Target, a PPPDE domain-containing protein from Gloeophyllaceae: MPAVYIAHYGHPLLKGAKHWAILVSSGPKDFIAYQITGSTHTYEVKPPEESRPETSNTYMGMVEVGRIEENQRQAFERIALANPVTRGSVSWNCQNWVIEVLSAAKAAGLGIAAYSLQELQGRLAEATK
Starting binder, a nanobody: QVQLVESGGGLVQAGGSLRLSCGASGTISNFHSLGWYRQASGKQRELVASIYSSGVIYYADSVKGRFTISRDNAKNTVYLQMNSLKPEDTAVYYCKALLIRRERLGRYWGQGTQVTVSS

A model of the two together, with the target as the first chain:
Amino acid sequence: MPAVYIAHYGHPLLKGAKHWAILVSSGPKDFIAYQITGSTHTYEVKPPEESRPETSNTYMGMVEVGRIEENQRQAFERIALANPVTRGSVSWNCQNWVIEVLSAAKAAGLGIAAYSLQELQGRLAEATK
Amino acid sequence: QVQLVESGGGLVQAGGSLRLSCGASGTISNFHSLGWYRQASGKQRELVASIYSSGVIYYADSVKGRFTISRDNAKNTVYLQMNSLKPEDTAVYYCKALLIRRERLGRYWGQGTQVTVSS
Repeated sequence: MPAVYIAHYGHPLLKGAKHWAILVSSGPKDFIAYQITGSTHTYEVKPPEESRPETSNTYMGMVEVGRIEENQRQAFERIALANPVTRGSVSWNCQNWVIEVLSAAKAAGLGIAAYSLQELQGRLAEATK
Repeated sequence: QVQLVESGGGLVQAGGSLRLSCGASGTISNFHSLGWYRQASGKQRELVASIYSSGVIYYADSVKGRFTISRDNAKNTVYLQMNSLKPEDTAVYYCKALLIRRERLGRYWGQGTQVTVSS
């Protein structure tokens, strides 16, 4: 059963919210990443892409948030890519997008947990290396 | 194992069209994504278009409305129809297949085909 993780990424010289991505396991060190790009006025959903987070200089760690069946990869991808972005709000960023996708995946019956923003921030802080 | 071979590149005048083909020598029925990338001289390789097994199709903003990705499962082939070509589309175009089976990732690249668009 493919595991689903949230990974977070930070800039060593910047303060503020860390970047989050949803990683679906595709091999021992390989993942398919689901994330948004841009900033407050320009957010877009990125195309799904390969990721090896440990090769990134900004990678800060990950937490497991569920496991899906192999035949559910397509359903998860549709859910993630259908989740809208919000533009023009100072209170919304990539972390909110992740929370919304996890909630939608749980509501669709996938083996993925939903979290409040604070809960997931806390778990990622504990998993930071 | 899968081998990918691109064809259909060449020299074309601006405003013209080309159709790229990518033939696979193994089954790609278990693909996660099939796509076209391009690399202009001195630039990083960029995603142009992808078909995902979920049914989602992605196009880069620079090619939306001009390029169409498609596949023929019976011929084990992926196509890129390129219309209204611009000099900025000049690049080597690569086919990529990403396969996932039992949590094993297979990534396969073609050797590339040159597209040159003259003004």

Every structure and outcome below is computed, not measured, so experiments could disagree. Residues are numbered sequentially along each chain, not by an antibody scheme.

The target site combines a helix (Glu70, Arg73, Gln74, Glu77, Arg78, Leu81), strand residues (Ser25, Ile32, Tyr34, Glu50) and loops carrying Pro2, Ser26, Gly27, Pro28, Asp30, Pro47, Pro48 and Arg52. It therefore offers greasy patches beside acidic ones.

In the starting model, the binder's CDR2 lies along the helix and the proline loop: Tyr52 hydrogen-bonds to the backbone of Pro48, Ser54 hydrogen-bonds to Glu77, and Val56 touches Leu81. In CDR3, Ile100 rests against Ser26 and Ile32, while Lys96 and Arg107 form salt bridges with the target's acids. His32, in CDR1, meets Ile32 and Glu77.

### Design 1: p.Val56Ile

The mutation p.Val56Ile, in CDR2, is predicted to be beneficial, and it is carried forward. Val56 touches only Leu81 on the target's helix; Ile56 keeps that contact and adds Glu77. The extra carbon probably fills more of the greasy surface here. A backbone hydrogen bond between the binder's Glu103 and Gly27 is lost, evidently at a tolerable cost.

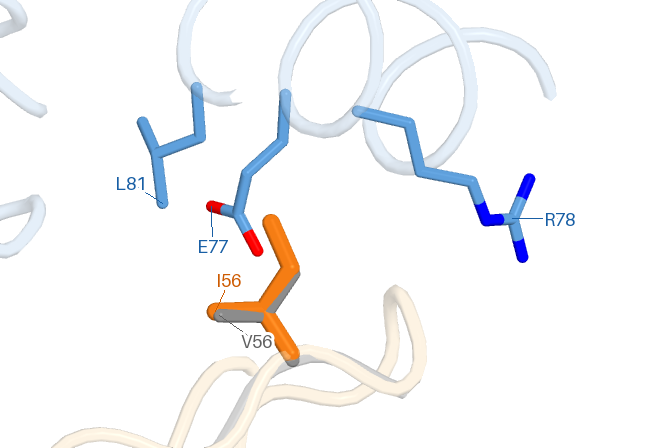
p.Val56Ile beside target residues Glu77, Arg78 and Leu81, with the old side chain in gray, the new one in orange and the target in blue. Throughout, dashed lines are the polar contacts of just the one model drawn; only those that persist from model to model count as bonds in the text.

### Design 2: p.Tyr52Phe with p.Leu98Arg

Together, p.Tyr52Phe in CDR2 and p.Leu98Arg in CDR3 are predicted to be strongly deleterious, so neither is kept. Tyr52 hydrogen-bonds to the backbone of Pro48 and lies against Pro48 and Glu77; Leu98 sits against Glu50. The model no longer places the binder reliably. Phe lacks the hydroxyl needed for the Pro48 bond, a plausible part of the loss, but the pair cannot be separated.

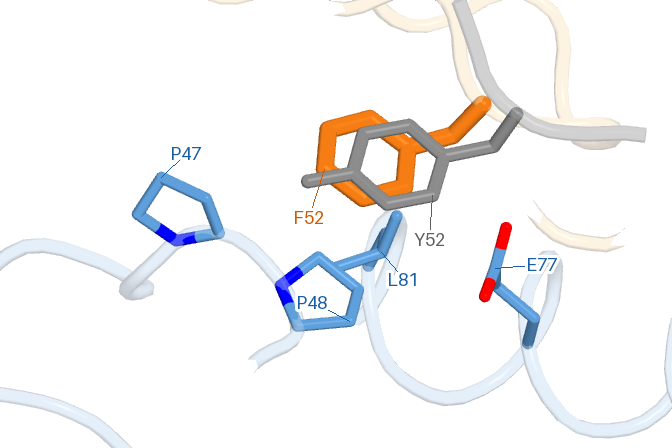
p.Tyr52Phe, with target residues Pro47, Pro48, Glu77 and Leu81.

### Design 3: p.Ser54Asn with p.Ile100Val

This pair, p.Ser54Asn in CDR2 and p.Ile100Val in CDR3, is also predicted to be strongly deleterious, and the best design so far stands. There, Ser54 touches Gln74 and hydrogen-bonds to Glu77, while its backbone bonds to Arg78. Ile100 fits against Ser26, Ile32 and Arg73. With both changed, no dependable placement remains. Asn is larger than Ser and Val smaller than Ile, so either fit may suffer; the model does not say which matters more.

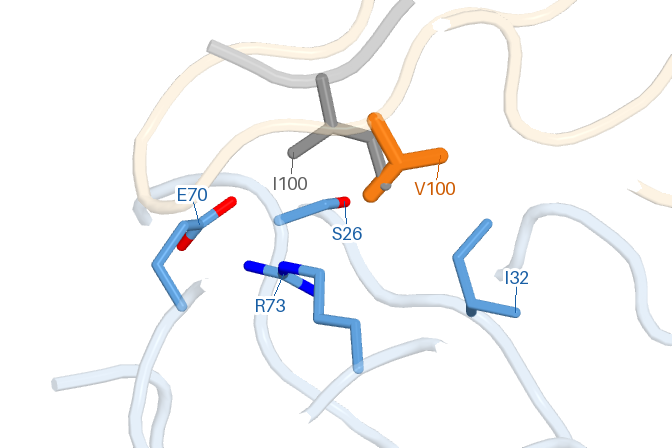
p.Ile100Val, with target residues Ser26, Ile32, Glu70 and Arg73.

### Design 4: p.Glu103Gly

On its own, p.Glu103Gly in CDR3 is predicted to be neutral, and it is not carried forward. Glu103 makes only slight contact with Gly27 and Pro28, so there is probably little side-chain contribution to lose. Gly103 forms a backbone hydrogen bond with Gly27, and neighboring Arg104 and Leu105 gain contacts with Pro28 and Ser26. Against that, Ile100 loses Ser26 and Ile32.

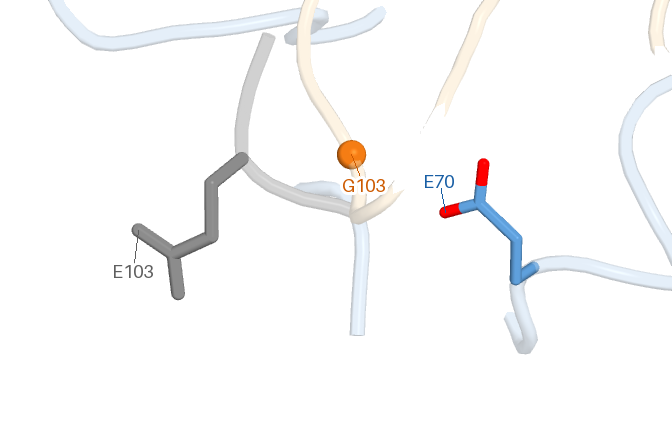
p.Glu103Gly, with target residue Glu70.

### Design 5: p.His32Tyr

The prediction for p.His32Tyr, in CDR1, is again neutral, and the best design so far keeps His32. Tyr32 retains the contact with Ile32 and the hydrogen bond to Glu77, while also lying against Glu77. Both side chains are aromatic and polar, which likely explains why they are interchangeable here.

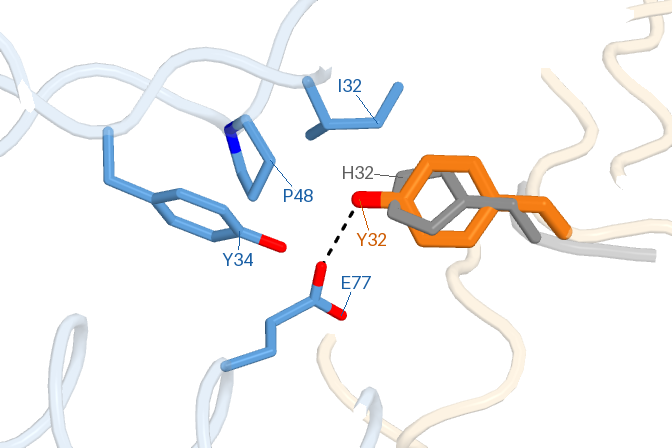
p.His32Tyr, with target residues Ile32, Tyr34, Pro48 and Glu77.

### Design 6: p.Ser53Tyr with p.Arg104Ile

Combining p.Ser53Tyr in CDR2 with p.Arg104Ile in CDR3 is predicted to be deleterious, and both are dropped. Ser53 only grazes Gln74, whereas Tyr53 spreads over Arg73, Gln74 and Glu77. Residue 104 has slight contact with Ser26 either way. Yet Ser54 loses Gln74 and Ile56 loses Glu77, so the bulky Tyr may be crowding its neighbors. More contact is not automatically better.

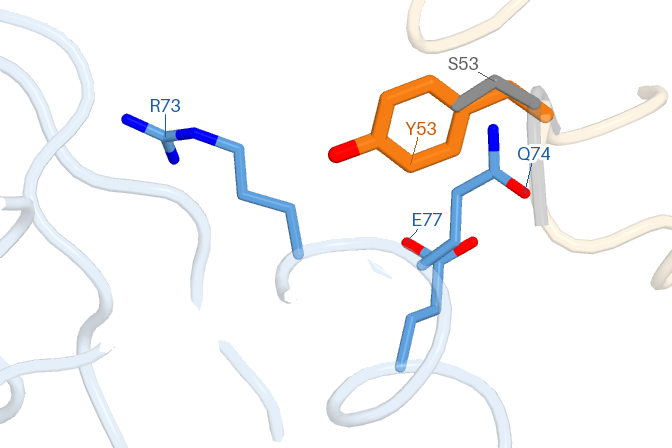
p.Ser53Tyr, with target residues Arg73, Gln74 and Glu77.

### Design 7: p.Tyr52His with p.Ile100His

Two histidines, p.Tyr52His in CDR2 and p.Ile100His in CDR3, are predicted to be strongly deleterious together, and the best design so far is unchanged. His52 still touches Pro48 and hydrogen-bonds to Glu77, but loses the bond to Pro48's backbone. His100 gives up Ser26 and Ile32, keeping only slight contact with Glu70 and Arg73. The whole binder shifts, and Ser54 loses Gln74 and its Glu77 bond. A polar ring probably suits the greasy spot at Ile32 poorly, though the two effects are not isolated.

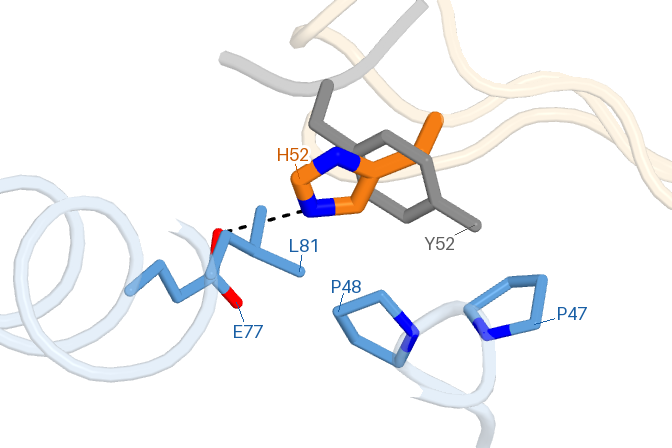
p.Tyr52His, with target residues Pro47, Pro48, Glu77 and Leu81.

### Design 8: p.Ser54Gly with p.Leu98Val

For p.Ser54Gly in CDR2 and p.Leu98Val in CDR3, the joint prediction is deleterious, and neither is adopted. Val98 still touches Glu50, as Leu98 does. Gly54 has no side chain to hydrogen-bond to Glu77, and only slight contact with Gln74 and Arg78 is left. That makes Gly54 the likelier culprit, though not a proven one.

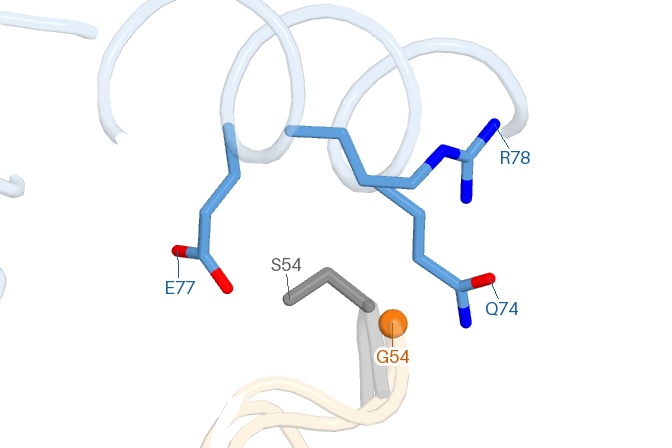
p.Ser54Gly, with target residues Gln74, Glu77 and Arg78.

### Design 9: p.Ser54Gln with p.Tyr58Ile

The CDR2 pair p.Ser54Gln and p.Tyr58Ile is predicted to be deleterious, leaving the best design so far in place. Ile58 still touches Pro47, and Gln54 still hydrogen-bonds to Glu77 while reaching Leu81. The damage shows around them: Tyr52 loses its bond to Pro48's backbone, His32 exchanges its Glu77 bond for one to that backbone, and Leu47 leaves Pro47. The longer Gln may push the loop out of place, but the pair leaves this open.

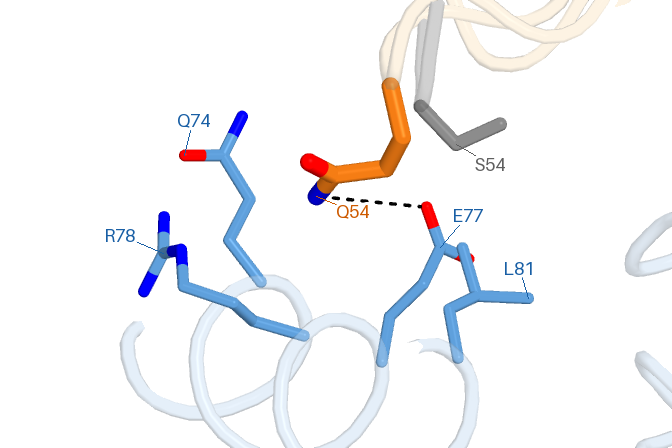
p.Ser54Gln, with the old binder laid onto the new pose, beside target residues Gln74, Glu77, Arg78 and Leu81.

### Design 10: p.Ser54Asp

Tested alone, p.Ser54Asp in CDR2 is predicted to be strongly deleterious, so Ser54 stays. Ser54 hydrogen-bonds to Glu77; with Asp54, the model finds no placement it can trust. The likely reason is charge: Asp brings a second negative group up to Glu77.

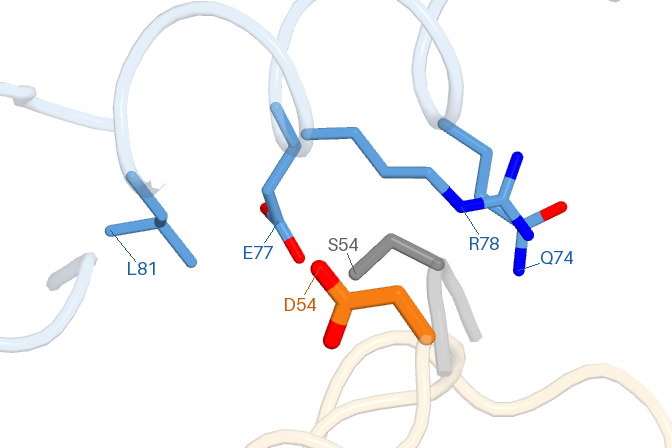
p.Ser54Asp, with target residues Gln74, Glu77, Arg78 and Leu81.

### Design 11: p.Ile100Leu

The single mutation p.Ile100Leu, in CDR3, is predicted to be deleterious, and Ile100 is retained. Leu100 keeps Ser26 and Arg73 but loses Ile32, even as Leu105 gains Ser26. Leu and Ile are equally greasy and nearly equal in size, so the difference probably lies in side-chain shape.

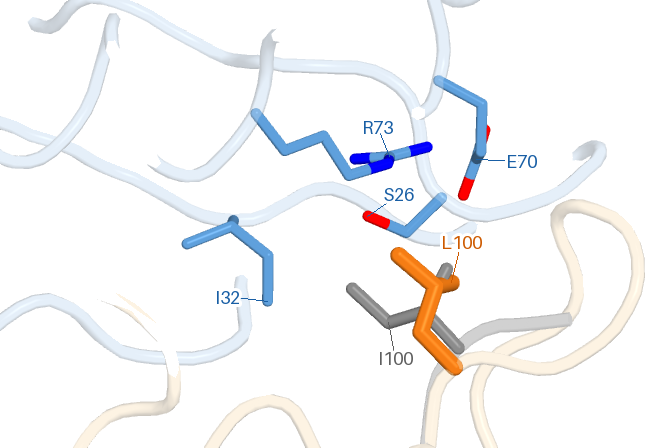
p.Ile100Leu, with target residues Ser26, Ile32, Glu70 and Arg73.

### Design 12: p.His32Tyr with p.Glu103Leu

Here p.His32Tyr in CDR1 returns alongside p.Glu103Leu in CDR3, and the pair is predicted to be beneficial. Both mutations are carried forward. Tyr32 makes the same contacts as when tried alone, with Ile32 and Glu77. Leu103 replaces a slight touch on Gly27 and Pro28 with contact against Pro2, greasy against greasy. The backbones of Ser53 and Arg104 also gain hydrogen bonds, to Gln74 and Ser26. Since Tyr32 alone is predicted neutral, Leu103 probably matters, but it is never tested without Tyr32.

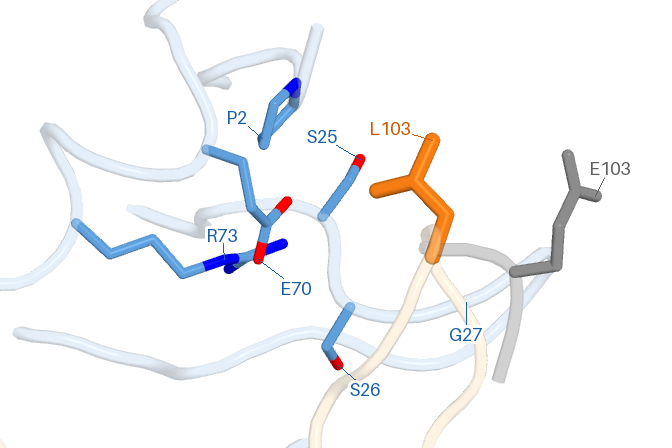
p.Glu103Leu, with target residues Pro2, Ser25, Ser26, Gly27, Glu70 and Arg73.

### Design 13: p.Ile100Val with p.Leu103Gly

Trimming two CDR3 side chains, p.Ile100Val and p.Leu103Gly, is predicted to be strongly deleterious, and both are rejected. Val100 touches Glu70 instead of Ser26, Ile32 and Arg73, and Gly103 loses Pro2. Tyr32 gains a hydrogen bond to Tyr34, but Ser53 loses its backbone bond to Gln74. Lost greasy surface is a reasonable explanation, shared between the two positions.

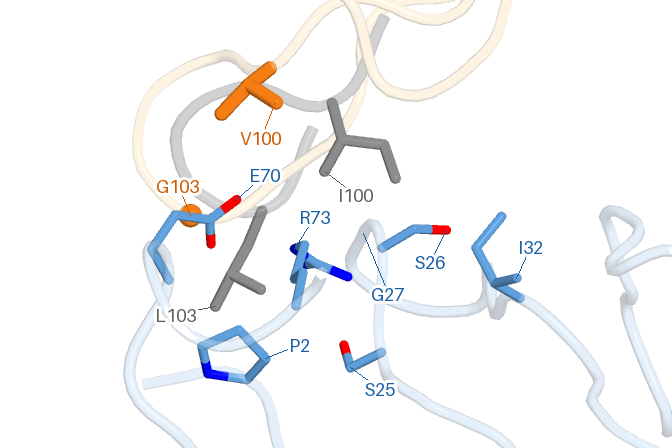
p.Ile100Val and p.Leu103Gly, with target residues Pro2, Ser25, Ser26, Gly27, Ile32, Glu70 and Arg73.

### Design 14: p.Tyr52Glu

Alone in CDR2, p.Tyr52Glu is predicted to be strongly deleterious, and Tyr52 remains. Tyr52 bonds to Pro48's backbone and lies against Pro48 and Glu77; with Glu52 the modelled placement becomes unreliable. Glu loses the aromatic ring and puts a negative charge near Glu77, either of which could explain the result.

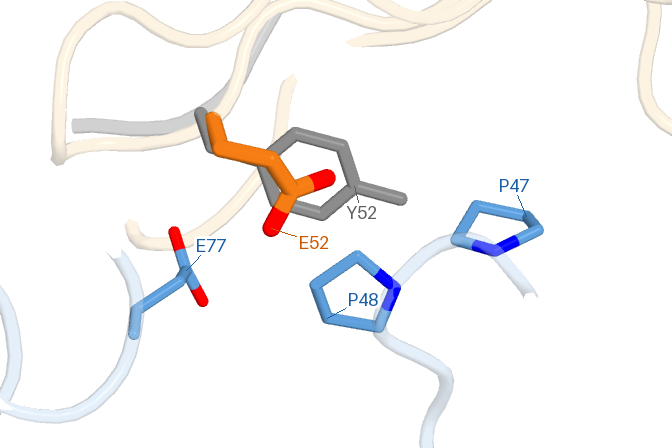
p.Tyr52Glu, laid onto the earlier design's pose, with target residues Pro47, Pro48 and Glu77.

### Design 15: p.Ser54Arg with p.Arg104His

The pair p.Ser54Arg in CDR2 and p.Arg104His in CDR3 is predicted to be strongly deleterious, and neither is kept. His104 preserves the backbone hydrogen bond with Ser26. Arg54 bonds to Gln74 but loses Glu77, despite its opposite charge, and Tyr52 and Ile56 lose Glu77 too. Arg is probably too bulky for this spot, although the pairing leaves some doubt.

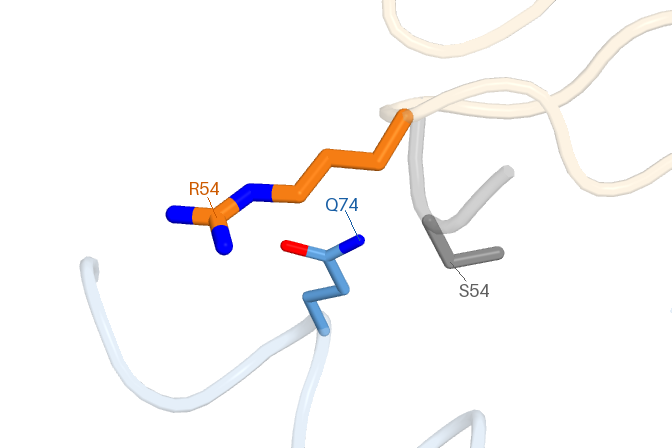
p.Ser54Arg, with the old binder laid onto the new pose, beside target residue Gln74.

### Design 16: p.Ser54Tyr with p.Ile100Tyr

Two tyrosines, p.Ser54Tyr in CDR2 and p.Ile100Tyr in CDR3, are predicted to be strongly deleterious in combination. The best design so far keeps Ser54 near Gln74 and Glu77, and Ile100 against Ser26, Ile32 and Arg73. With both replaced, the model has no trustworthy arrangement. Size is the likely problem, at one position or both.

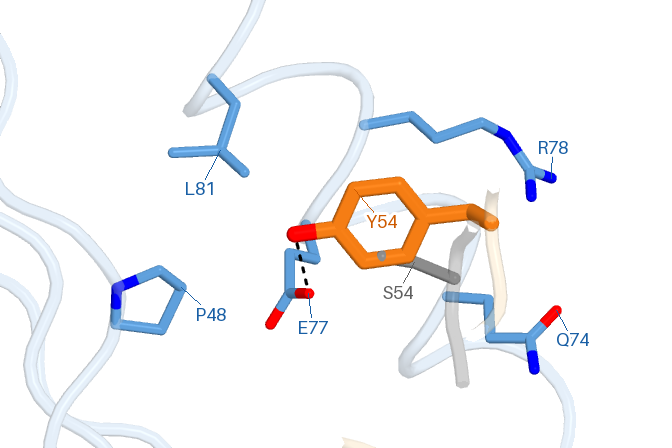
p.Ser54Tyr, with target residues Pro48, Gln74, Glu77, Arg78 and Leu81.

### Design 17: p.Arg107Asn

By itself, p.Arg107Asn in CDR3 is predicted to be strongly deleterious, so Arg107 stays. Arg107 forms salt bridges with Asp30 and Glu50; Asn107 retains only a hydrogen bond to Glu50. The lost positive charge is the probable cause. Moving it away from Arg52, and a new Tyr32 bond to Tyr34, do not compensate.

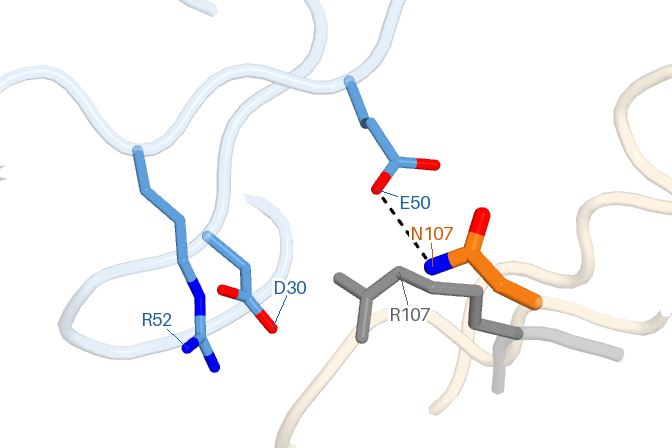
p.Arg107Asn, with target residues Asp30, Glu50 and Arg52.

### Design 18: p.Ser53Thr with p.Leu103Tyr

Finally, p.Ser53Thr in CDR2 and p.Leu103Tyr in CDR3 are together predicted to be deleterious, and neither is adopted. Tyr103 hydrogen-bonds to Ser25 and touches Gly27 and Pro28, but gives up Pro2. Thr53 loses the backbone bond to Gln74. The contacts show a trade and do not settle which change costs more.

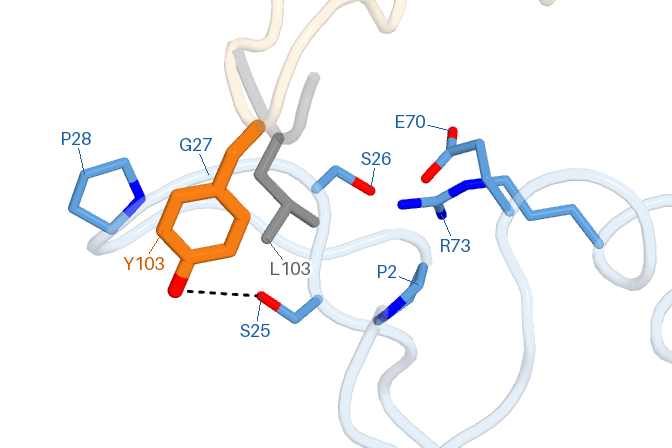
p.Leu103Tyr, with target residues Pro2, Ser25, Ser26, Gly27, Pro28, Glu70 and Arg73.

### The final design

The overall best is Design 12, which differs from the start by p.Val56Ile, p.His32Tyr and p.Glu103Leu. It is predicted to be far better than the starting nanobody, with a confidently modelled interface.

Final binder: QVQLVESGGGLVQAGGSLRLSCGASGTISNFYSLGWYRQASGKQRELVASIYSSGIIYYADSVKGRFTISRDNAKNTVYLQMNSLKPEDTAVYYCKALLIRRLRLGRYWGQGTQVTVSS

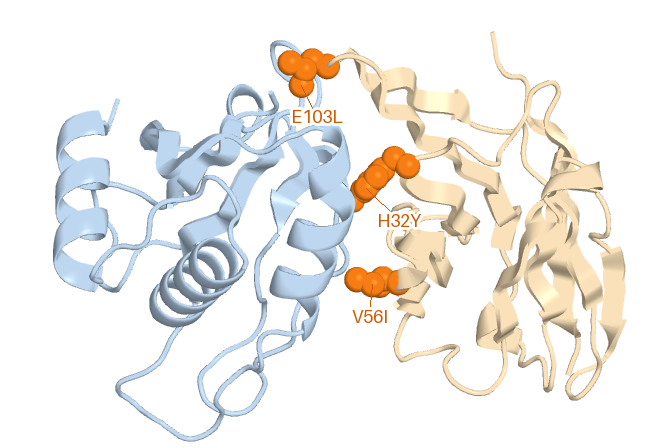
The whole final complex, with the target in pale blue, the binder in pale orange and the side chains changed from the start as orange spheres.

### What this target wants from a binder

The predictions favor a small Ser at position 54, beside Glu77. Asp fails there alone, and Asn, Gly, Gln, Arg and Tyr all fare badly in pairs. Position 52 favors Tyr, which offers both a ring and a hydroxyl to the Pro48 loop; Glu is strongly unfavorable alone, and Phe and His do poorly in company.

Position 100 wants the particular greasy shape of Ile against Ser26, Ile32 and Arg73. Leu alone is worse, and pairs containing Val, His or Tyr are much worse. At position 56, Ile is favored over Val along Glu77 and Leu81.

Position 107 needs a positive charge for Asp30 and Glu50. Lys96 also forms a salt bridge with Glu50, and although it is never varied, keeping it seems prudent.

Position 32 accepts His or Tyr. Position 103 tolerates Glu or Gly in the earlier background, while Leu, facing Pro2, looks best, with the caveat that it arrives with Tyr32. Position 53 seems to favor a small Ser, though Tyr and Thr are tried only in pairs.

Above all, the predictions advise against adding negative charge near Glu77, crowding CDR2 against the helix, or trading a well-fitted contact for a merely larger one.